# Mutating a minibinder against a Crenobacter chagasin-domain protein

The target is the proteinase inhibitor I42 chagasin domain-containing protein from Crenobacter.

Target sequence: MDIWKPGSLLLLASILAGCASAPPRQEAGAQRTPGAGVVLSEADNGLAVSLAPSQALLVELPAQPSTGYGWSWRMRGSALLEADGEPVFLPEKPGLAGGRGLEQWTLRARTRGQGVLVFEYRRPWEGGVPLRELSFPVRVD

Starting binder: SVAEQPEEIEGMSAEEKVEDLRRAIREMERELERARAEGSEESRREEERLEDSLRGLRAALRHFERYLRFLQRLAQ

A model of the two together, with the target as the first chain:
Amino acid sequence: MDIWKPGSLLLLASILAGCASAPPRQEAGAQRTPGAGVVLSEADNGLAVSLAPSQALLVELPAQPSTGYGWSWRMRGSALLEADGEPVFLPEKPGLAGGRGLEQWTLRARTRGQGVLVFEYRRPWEGGVPLRELSFPVRVD
Amino acid sequence: SVAEQPEEIEGMSAEEKVEDLRRAIREMERELERARAEGSEESRREEERLEDSLRGLRAALRHFERYLRFLQRLAQ
């Protein structure tokens, strides 16, 4: 059972029905290039990403900051990316405090090479095994 | 008496957590200052331990301060 990002999968299904000109390249795998930023979600875990130098990578991950849990990231292998500012929290239900939402990170490609982008979900004062871990192979060409 | 699960903040608001963290940091900073003033080999190991603990507390403070700012914007 292939689980693409649900919104992306719906778009791909629509493409096959209507415009034969729509290429399947808009599927995830996030093989996106200039002009448009690349957006990753939890559903994209494990998918490879290709970036051009200076290209932005947006990562949106489920979070509930009232619990004390937050996402952090690092590169395994070559250090290719830098954070562009602090993460932002986007609530799922506007106006509802303490609820779930998306923690959004903006990263930017700085160095050509290959590496693995790792995100971990934990309370920042606790060590040990993270509650969740995501990995995205990254190539900057 | 630690809420190890993440679902609810029982009996503690974000404001209360921020205040508690600030207090704990201030106390630990004083302890670090005393250890630095002593300057012994034993106190240098204590300094390292305190610096690691402060790093954790400051990370927690940043997290809850960010969350508190988010809550304050919702109330506006």

All structures and outcomes here are predicted; none is measured.

## 1. p.Ile9Val and p.Phe70Leu

In the starting binder, the first parent, Ile9 rests against target Ser66 and Phe70 against target Phe89 and Pro91. Would shrinking both weaken predicted binding?

Result: Yes, it weakens, and no reliable pose emerges. Smaller side chains may fall short of the target, though either mutation could be responsible. The parent stays.

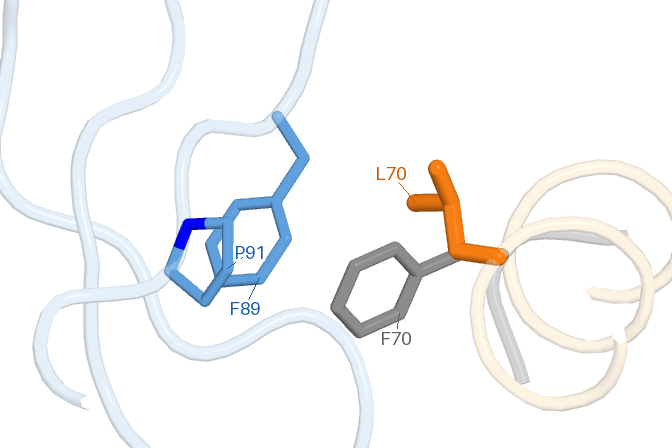
p.Phe70Leu overlaid on the parent's pose beside target Phe89 and Pro91, with the old side chain gray, the new one orange and target residues blue. Only one of the repeated predictions is pictured each time, with dashes for its possible hydrogen bonds; some don't hold up in repeat predictions, and the text doesn't count them.

## 2. p.Ala3Ser and p.His63Tyr

Binder Ala3 has no steady contact. His63, in helix 3, hydrogen-bonds to the backbone of target Pro65 and packs against Pro65, Gly68 and Tyr69. What happens to predicted binding with these mutations?

Result: It drops sharply, leaving the pose uncertain. Tyrosine is longer than histidine and lacks its ring nitrogens, so it probably cannot make the same bond in the same space.

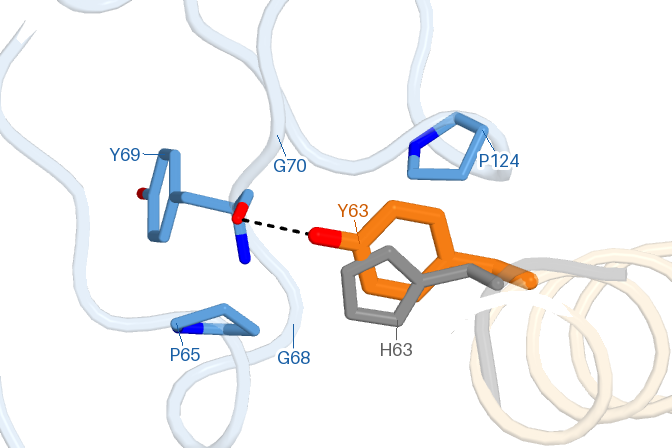
p.His63Tyr near target Pro65, Gly68 and Tyr69.

## 3. p.Ser13Thr and p.Phe64Trp

Binder Ser13 lies in a loop without steady contact, while Phe64 in helix 3 touches target Gly68 and Trp125. Is this candidate a predicted improvement or a regression?

Result: A large improvement, and it becomes the parent. The pose shifts, and Trp64 keeps both contacts while adding target Ser66. Thr13 still makes none. The broader ring plausibly covers this patch better, although the mutations are not tested separately.

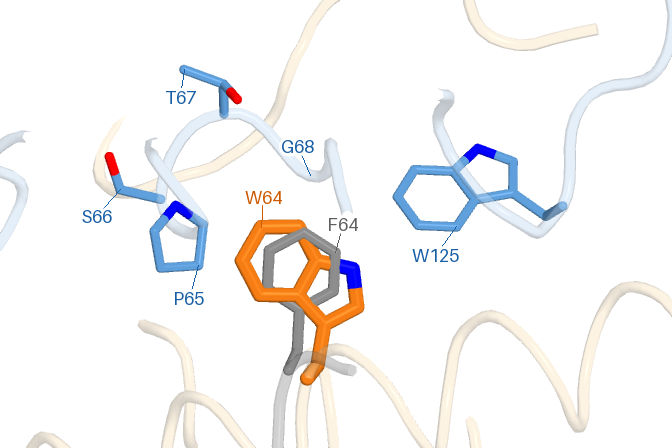
p.Phe64Trp beside target Ser66, Gly68 and Trp125.

## 4. p.Phe70Ile and p.Leu71Lys

Binder Phe70 lies against target Phe89 and Pro91, and Leu71 against target Ala97. Is predicted binding lower or higher after these mutations?

Result: Much lower, with no dependable pose. Isoleucine lacks a flat aromatic face, and lysine brings charge to a nonpolar contact; either could be costly.

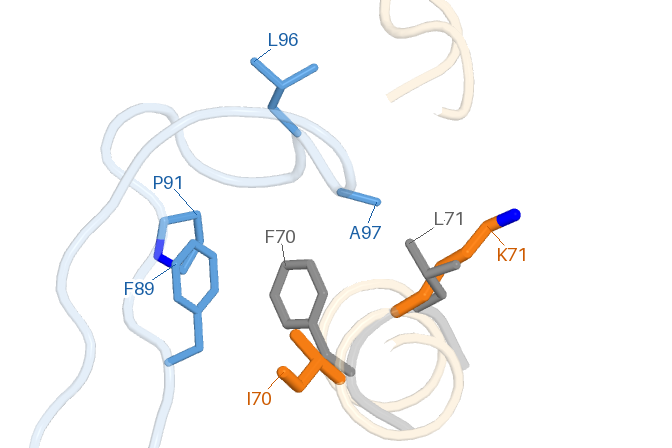
p.Phe70Ile and p.Leu71Lys near target Phe89, Pro91 and Ala97.

## 5. p.Arg66His and p.Arg69Tyr

In the parent, both arginines form salt bridges with target Glu86, and Arg66 also touches target Pro87. Would replacing them be a step backward?

Result: Yes, predicted binding worsens greatly, and the binder cannot be placed with confidence. Tyrosine is neutral and histidine mostly so, which likely leaves the target's glutamate without a charged partner.

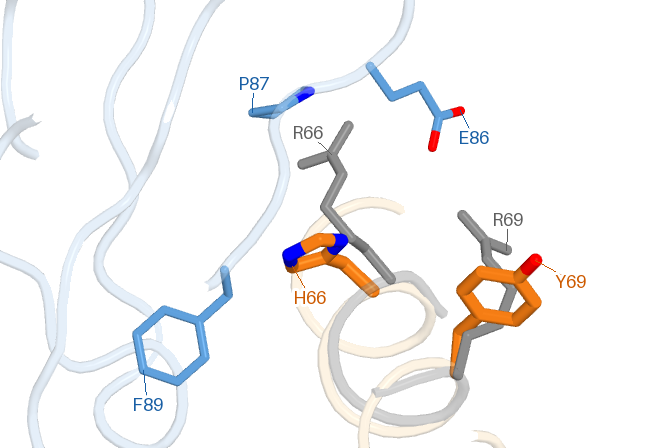
p.Arg66His and p.Arg69Tyr overlaid on the parent's pose near target Glu86 and Pro87.

## 6. p.Ala59Val and p.Tyr67Met

Binder Ala59 touches target Pro124. Tyr67 packs against target Pro65 and Ser66 and hydrogen-bonds to the backbone of target Gly98. Would this candidate bind less well than the parent?

Result: Yes, it is predicted to bind far less well, and its pose is unresolved. Methionine offers neither ring nor hydroxyl, and branched valine may crowd a spot that suits alanine.

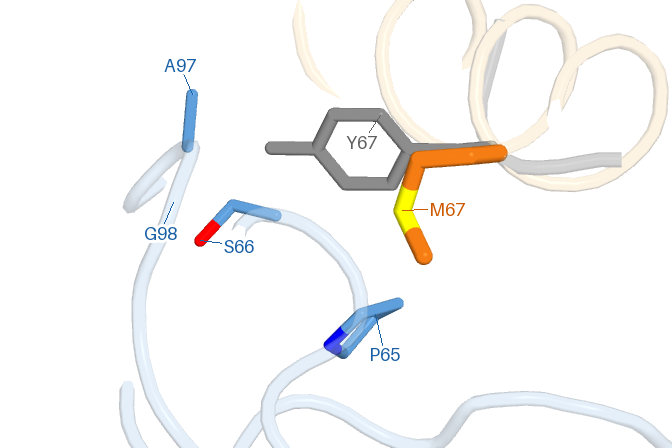
p.Tyr67Met overlaid on the parent's pose near target Pro65, Ser66 and Gly98.

## 7. p.Pro6Met and p.Leu74Gln

Binder Pro6, in helix 1, has no steady contact, while Leu74 touches target Gly95 and Ala97. How does predicted binding respond to these mutations?

Result: It increases, making this the new parent. The pose shifts, and binder Met6 and Val2 both reach target Trp125. Gln74 retains only target Gly95, and binder Leu71 loses target Ala97. Extra nonpolar packing around the tryptophan may outweigh those losses, but neither mutation can be credited alone.

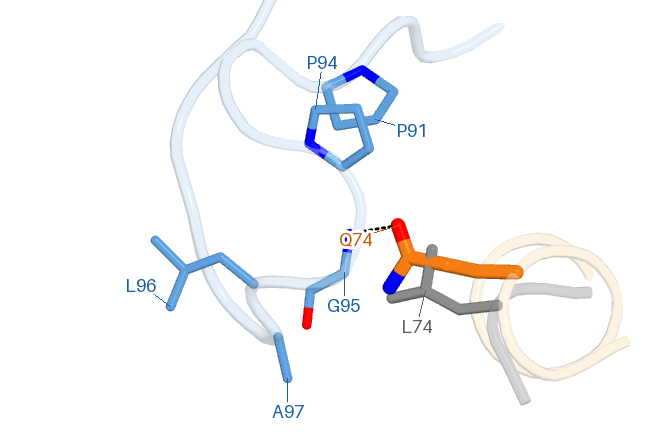
p.Leu74Gln near target Gly95 and Ala97.

## 8. p.His63Phe and p.Gln74Asn

Binder His63 bonds to the backbone of target Pro65 and now packs against Pro65, Gly68, Tyr69, Pro124 and Trp125. Gln74 touches target Gly95. Is this pair an improvement or a regression?

Result: A severe predicted regression, without a trustworthy pose. Phenylalanine's ring cannot supply histidine's hydrogen bond, a likely cause, though the shorter asparagine may contribute.

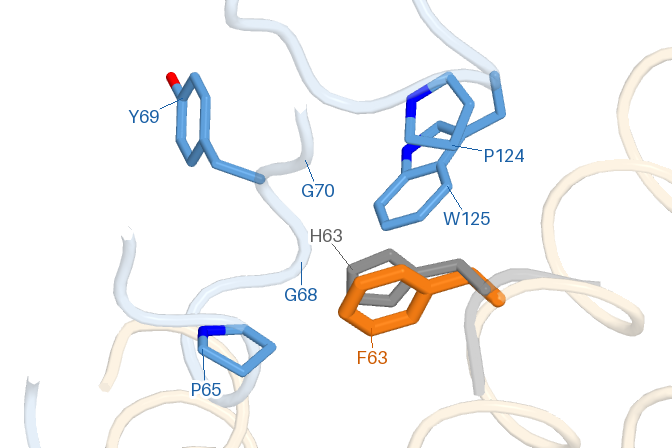
p.His63Phe overlaid on the parent's pose near target Pro65, Gly68, Tyr69, Pro124 and Trp125.

## 9. p.His63Tyr, p.Tyr67Lys and p.Phe70Glu

Binder His63 and Tyr67 both touch target Pro65 and bond to the target's backbone, while Phe70 meets target Phe89 and Pro91. Is predicted binding lower or higher with all three replaced?

Result: Far lower, and no convincing pose remains. Besides removing the histidine, the candidate puts charges on largely nonpolar surfaces, where shedding their water is probably expensive.

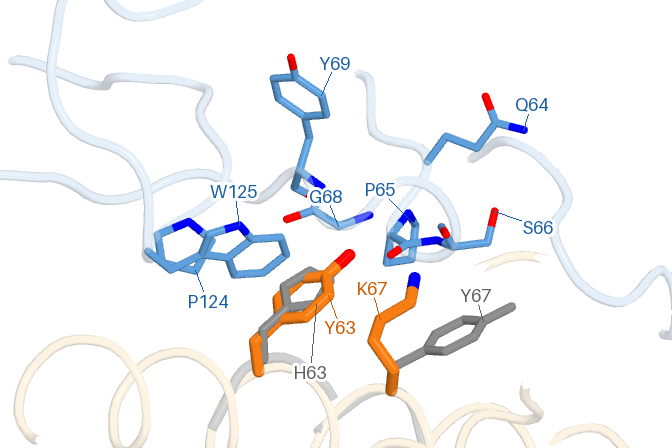
p.His63Tyr and p.Tyr67Lys overlaid on the parent's pose near target Pro65, Ser66, Gly68 and Tyr69.

## 10. p.Gly56Gln and p.Phe70Trp

Binder Gly56 only grazes target Trp125, and Phe70 contacts target Phe89 and Pro91. Would enlarging both be a step backward?

Result: No, predicted binding essentially stands still, so the parent is kept. Gln56 packs against target Trp125. Trp70 touches target Pro65, Pro87, Val88, Phe89 and Glu103 and hydrogen-bonds to the Pro87 backbone, while binder Gln74 picks up target Pro91. The larger ring appears to fit, but the added contacts bring no clear gain.

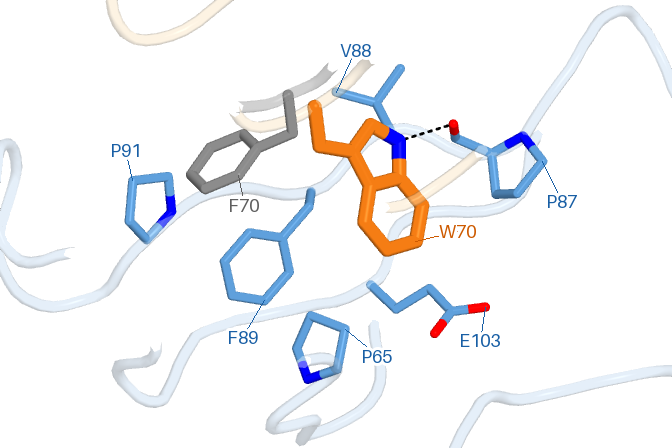
p.Phe70Trp among target Pro65, Pro87, Val88, Phe89 and Glu103.

## 11. p.Tyr67Trp and p.Arg69Met

Binder Tyr67 packs against target Pro65 and Ser66 and bonds to the Gly98 backbone; Arg69 pairs with target Glu86. Would this candidate bind less well than the parent?

Result: Yes, far less well in the prediction. Trp67 touches target Pro65, Ser66, Phe89 and Gly98 but makes no hydrogen bond, and Met69 has no steady contact. Extra packing apparently fails to replace the lost polar interactions.

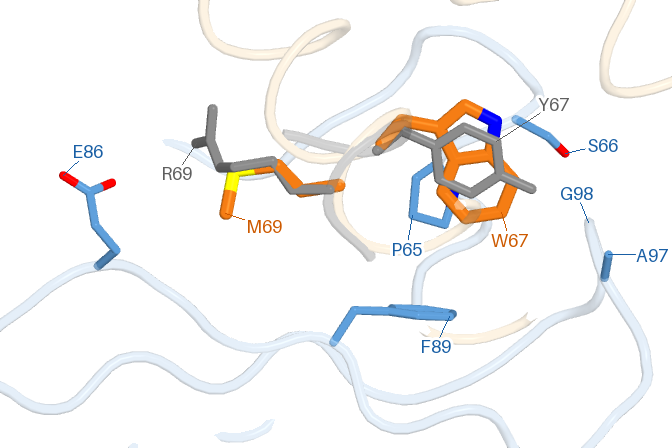
p.Tyr67Trp and p.Arg69Met near target Pro65, Ser66, Glu86, Phe89 and Gly98.

## 12. p.His63Phe and p.Phe70Gln

Binder His63 sits between the target's Pro65 region and Trp125, and Phe70 leans on target Phe89 and Pro91. What do these mutations do to predicted binding?

Result: It decreases steeply, and the binder adopts a different pose. Phe63 touches only target Trp125, and Gln70 has no lasting contact. This suggests that one or both original rings help hold helix 3 in place.

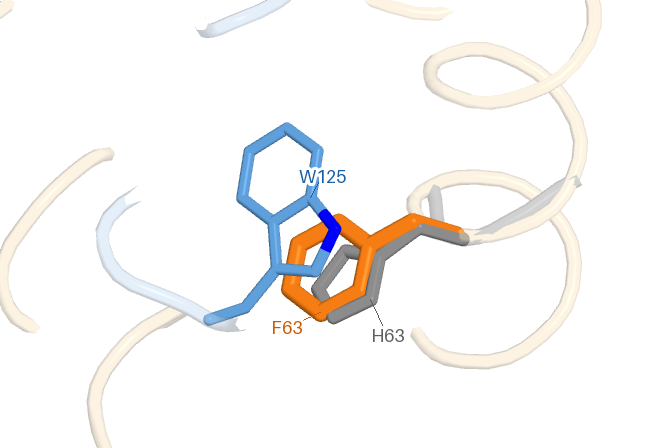
p.His63Phe near target Trp125, with the parent overlaid on the new pose.

## 13. p.Tyr67Met and p.Phe70Met

Binder Tyr67 meets target Pro65, Ser66 and Gly98, while Phe70 meets target Phe89 and Pro91. Are two methionines an improvement or a regression?

Result: A large predicted regression, with no credible pose. Methionine is nonpolar but flexible, so these surfaces may need the rigid face of a ring. Tyrosine's hydrogen bond is also removed.

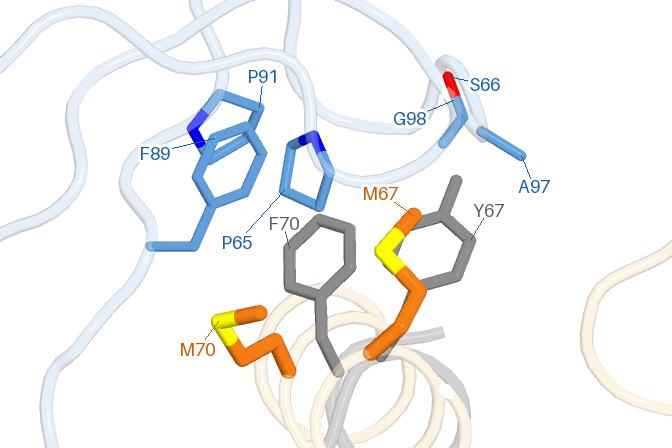
p.Tyr67Met and p.Phe70Met near target Pro65, Ser66, Phe89, Pro91 and Gly98.

## 14. p.His63Tyr, p.Arg66Ile and p.Gln74Gly

Binder His63 bonds to the backbone of target Pro65, Arg66 pairs with target Glu86, and Gln74 touches target Gly95. Is predicted binding lower or higher after these mutations?

Result: Much lower, and the pose is uncertain. Isoleucine cannot form the salt bridge, tyrosine probably disrupts the hydrogen bond, and glycine may loosen the helix's end. Their effects cannot be separated.

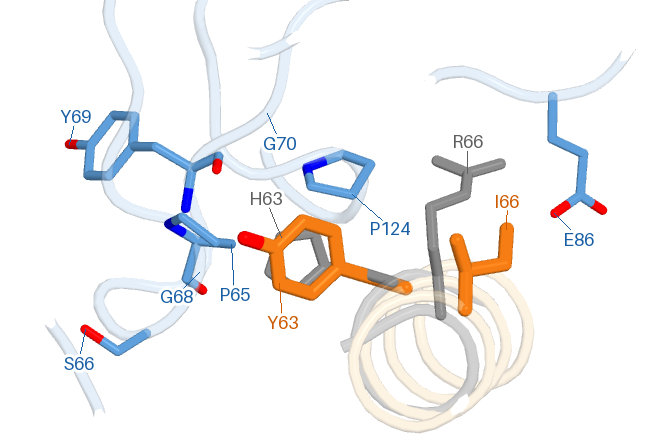
p.His63Tyr and p.Arg66Ile overlaid on the parent's pose near target Pro65, Gly68, Tyr69 and Glu86.

## 15. p.Gln5Phe, p.Gly56Gln and p.Phe70Trp

Binder Gln5, in helix 1, has no steady contact. Gly56 brushes target Trp125, and Phe70 touches target Phe89 and Pro91. Would this combination be a step backward?

Result: No, it is a predicted step forward and becomes the parent. Gln56, Trp70 and Gln74 make the same contacts as in candidate 10, while the pose shifts and binder Val2 leaves target Trp125. Only p.Gln5Phe distinguishes the two candidates, so it appears to tip the balance. Yet Phe5 has no steady target contact, and the contacts do not explain the gain.

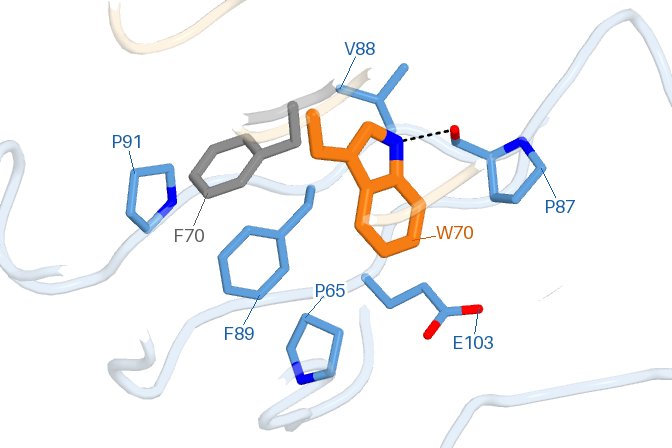
p.Phe70Trp beside target Pro65, Pro87, Val88, Phe89 and Glu103.

## 16. p.Arg66His and p.Tyr67Phe

Binder Arg66 pairs with target Glu86 and touches Pro87. In this parent, Tyr67 packs against target Pro65 and Ser66 without its earlier hydrogen bond. Would this candidate bind less well?

Result: Yes, predicted binding is weaker, so the parent stays. The pose shifts: His66 touches target Pro87 and bonds to its backbone, Phe67 adds target Gly98, and Leu71 regains target Ala97. However, the salt bridge disappears, and binder Trp70 loses its bond to target Pro87 and its packing against Pro87 and Val88. Those losses probably outweigh the gains.

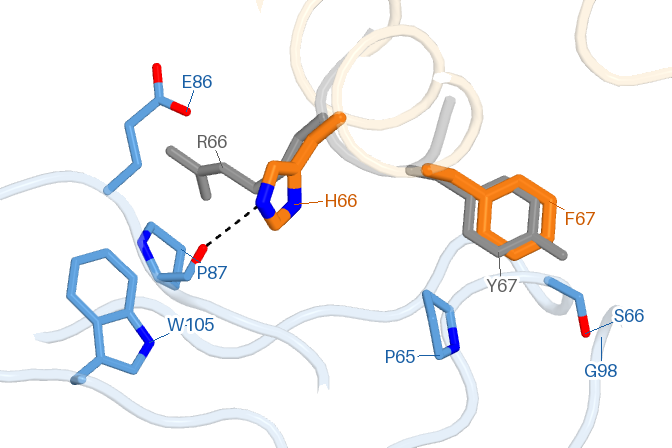
p.Arg66His and p.Tyr67Phe near target Pro65, Ser66, Glu86, Pro87 and Gly98.

## The final design and what the target favors

Candidate 15 is the best overall, with a confidently modelled interface and far better predicted binding than the start. It carries p.Gln5Phe, p.Pro6Met, p.Ser13Thr, p.Gly56Gln, p.Phe64Trp, p.Phe70Trp and p.Leu74Gln.

Final binder: SVAEFMEEIEGMTAEEKVEDLRRAIREMERELERARAEGSEESRREEERLEDSLRQLRAALRHWERYLRWLQRQAQ

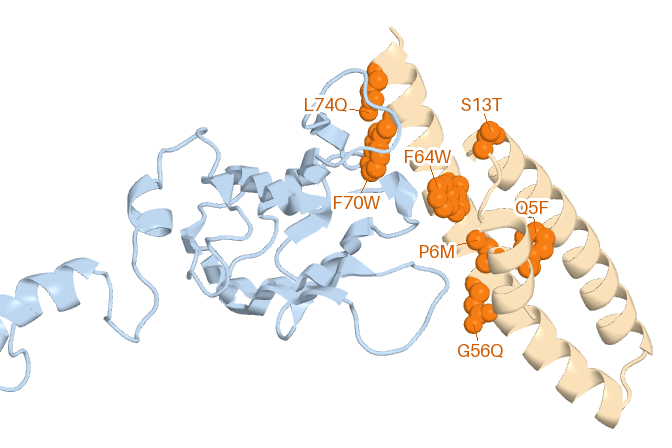
The final complex, with the target pale blue, the binder pale orange and side chains that differ from the start as orange spheres.

The predictions favor an interface carried by the binder's helix 3. His63 supplies a compact ring that bonds to the backbone of target Pro65, and Arg66 a positive charge for target Glu86. Tyr67 lies against target Pro65 and Ser66. Position 70 appears to need an aromatic ring, phenylalanine or tryptophan, against target Phe89. Around target Trp125, the favored design places the broad Trp64 alongside Met6, Gln56 and Ala60, with little Ala59 against target Pro124.

The predictions disfavor larger rings at binder position 63, loss of the arginine at 66 or 69, replacement of Tyr67, and nonaromatic side chains at 70. Since every candidate combines mutations, these preferences are inferred from recurring patterns, and added contacts alone do not guarantee better predicted binding.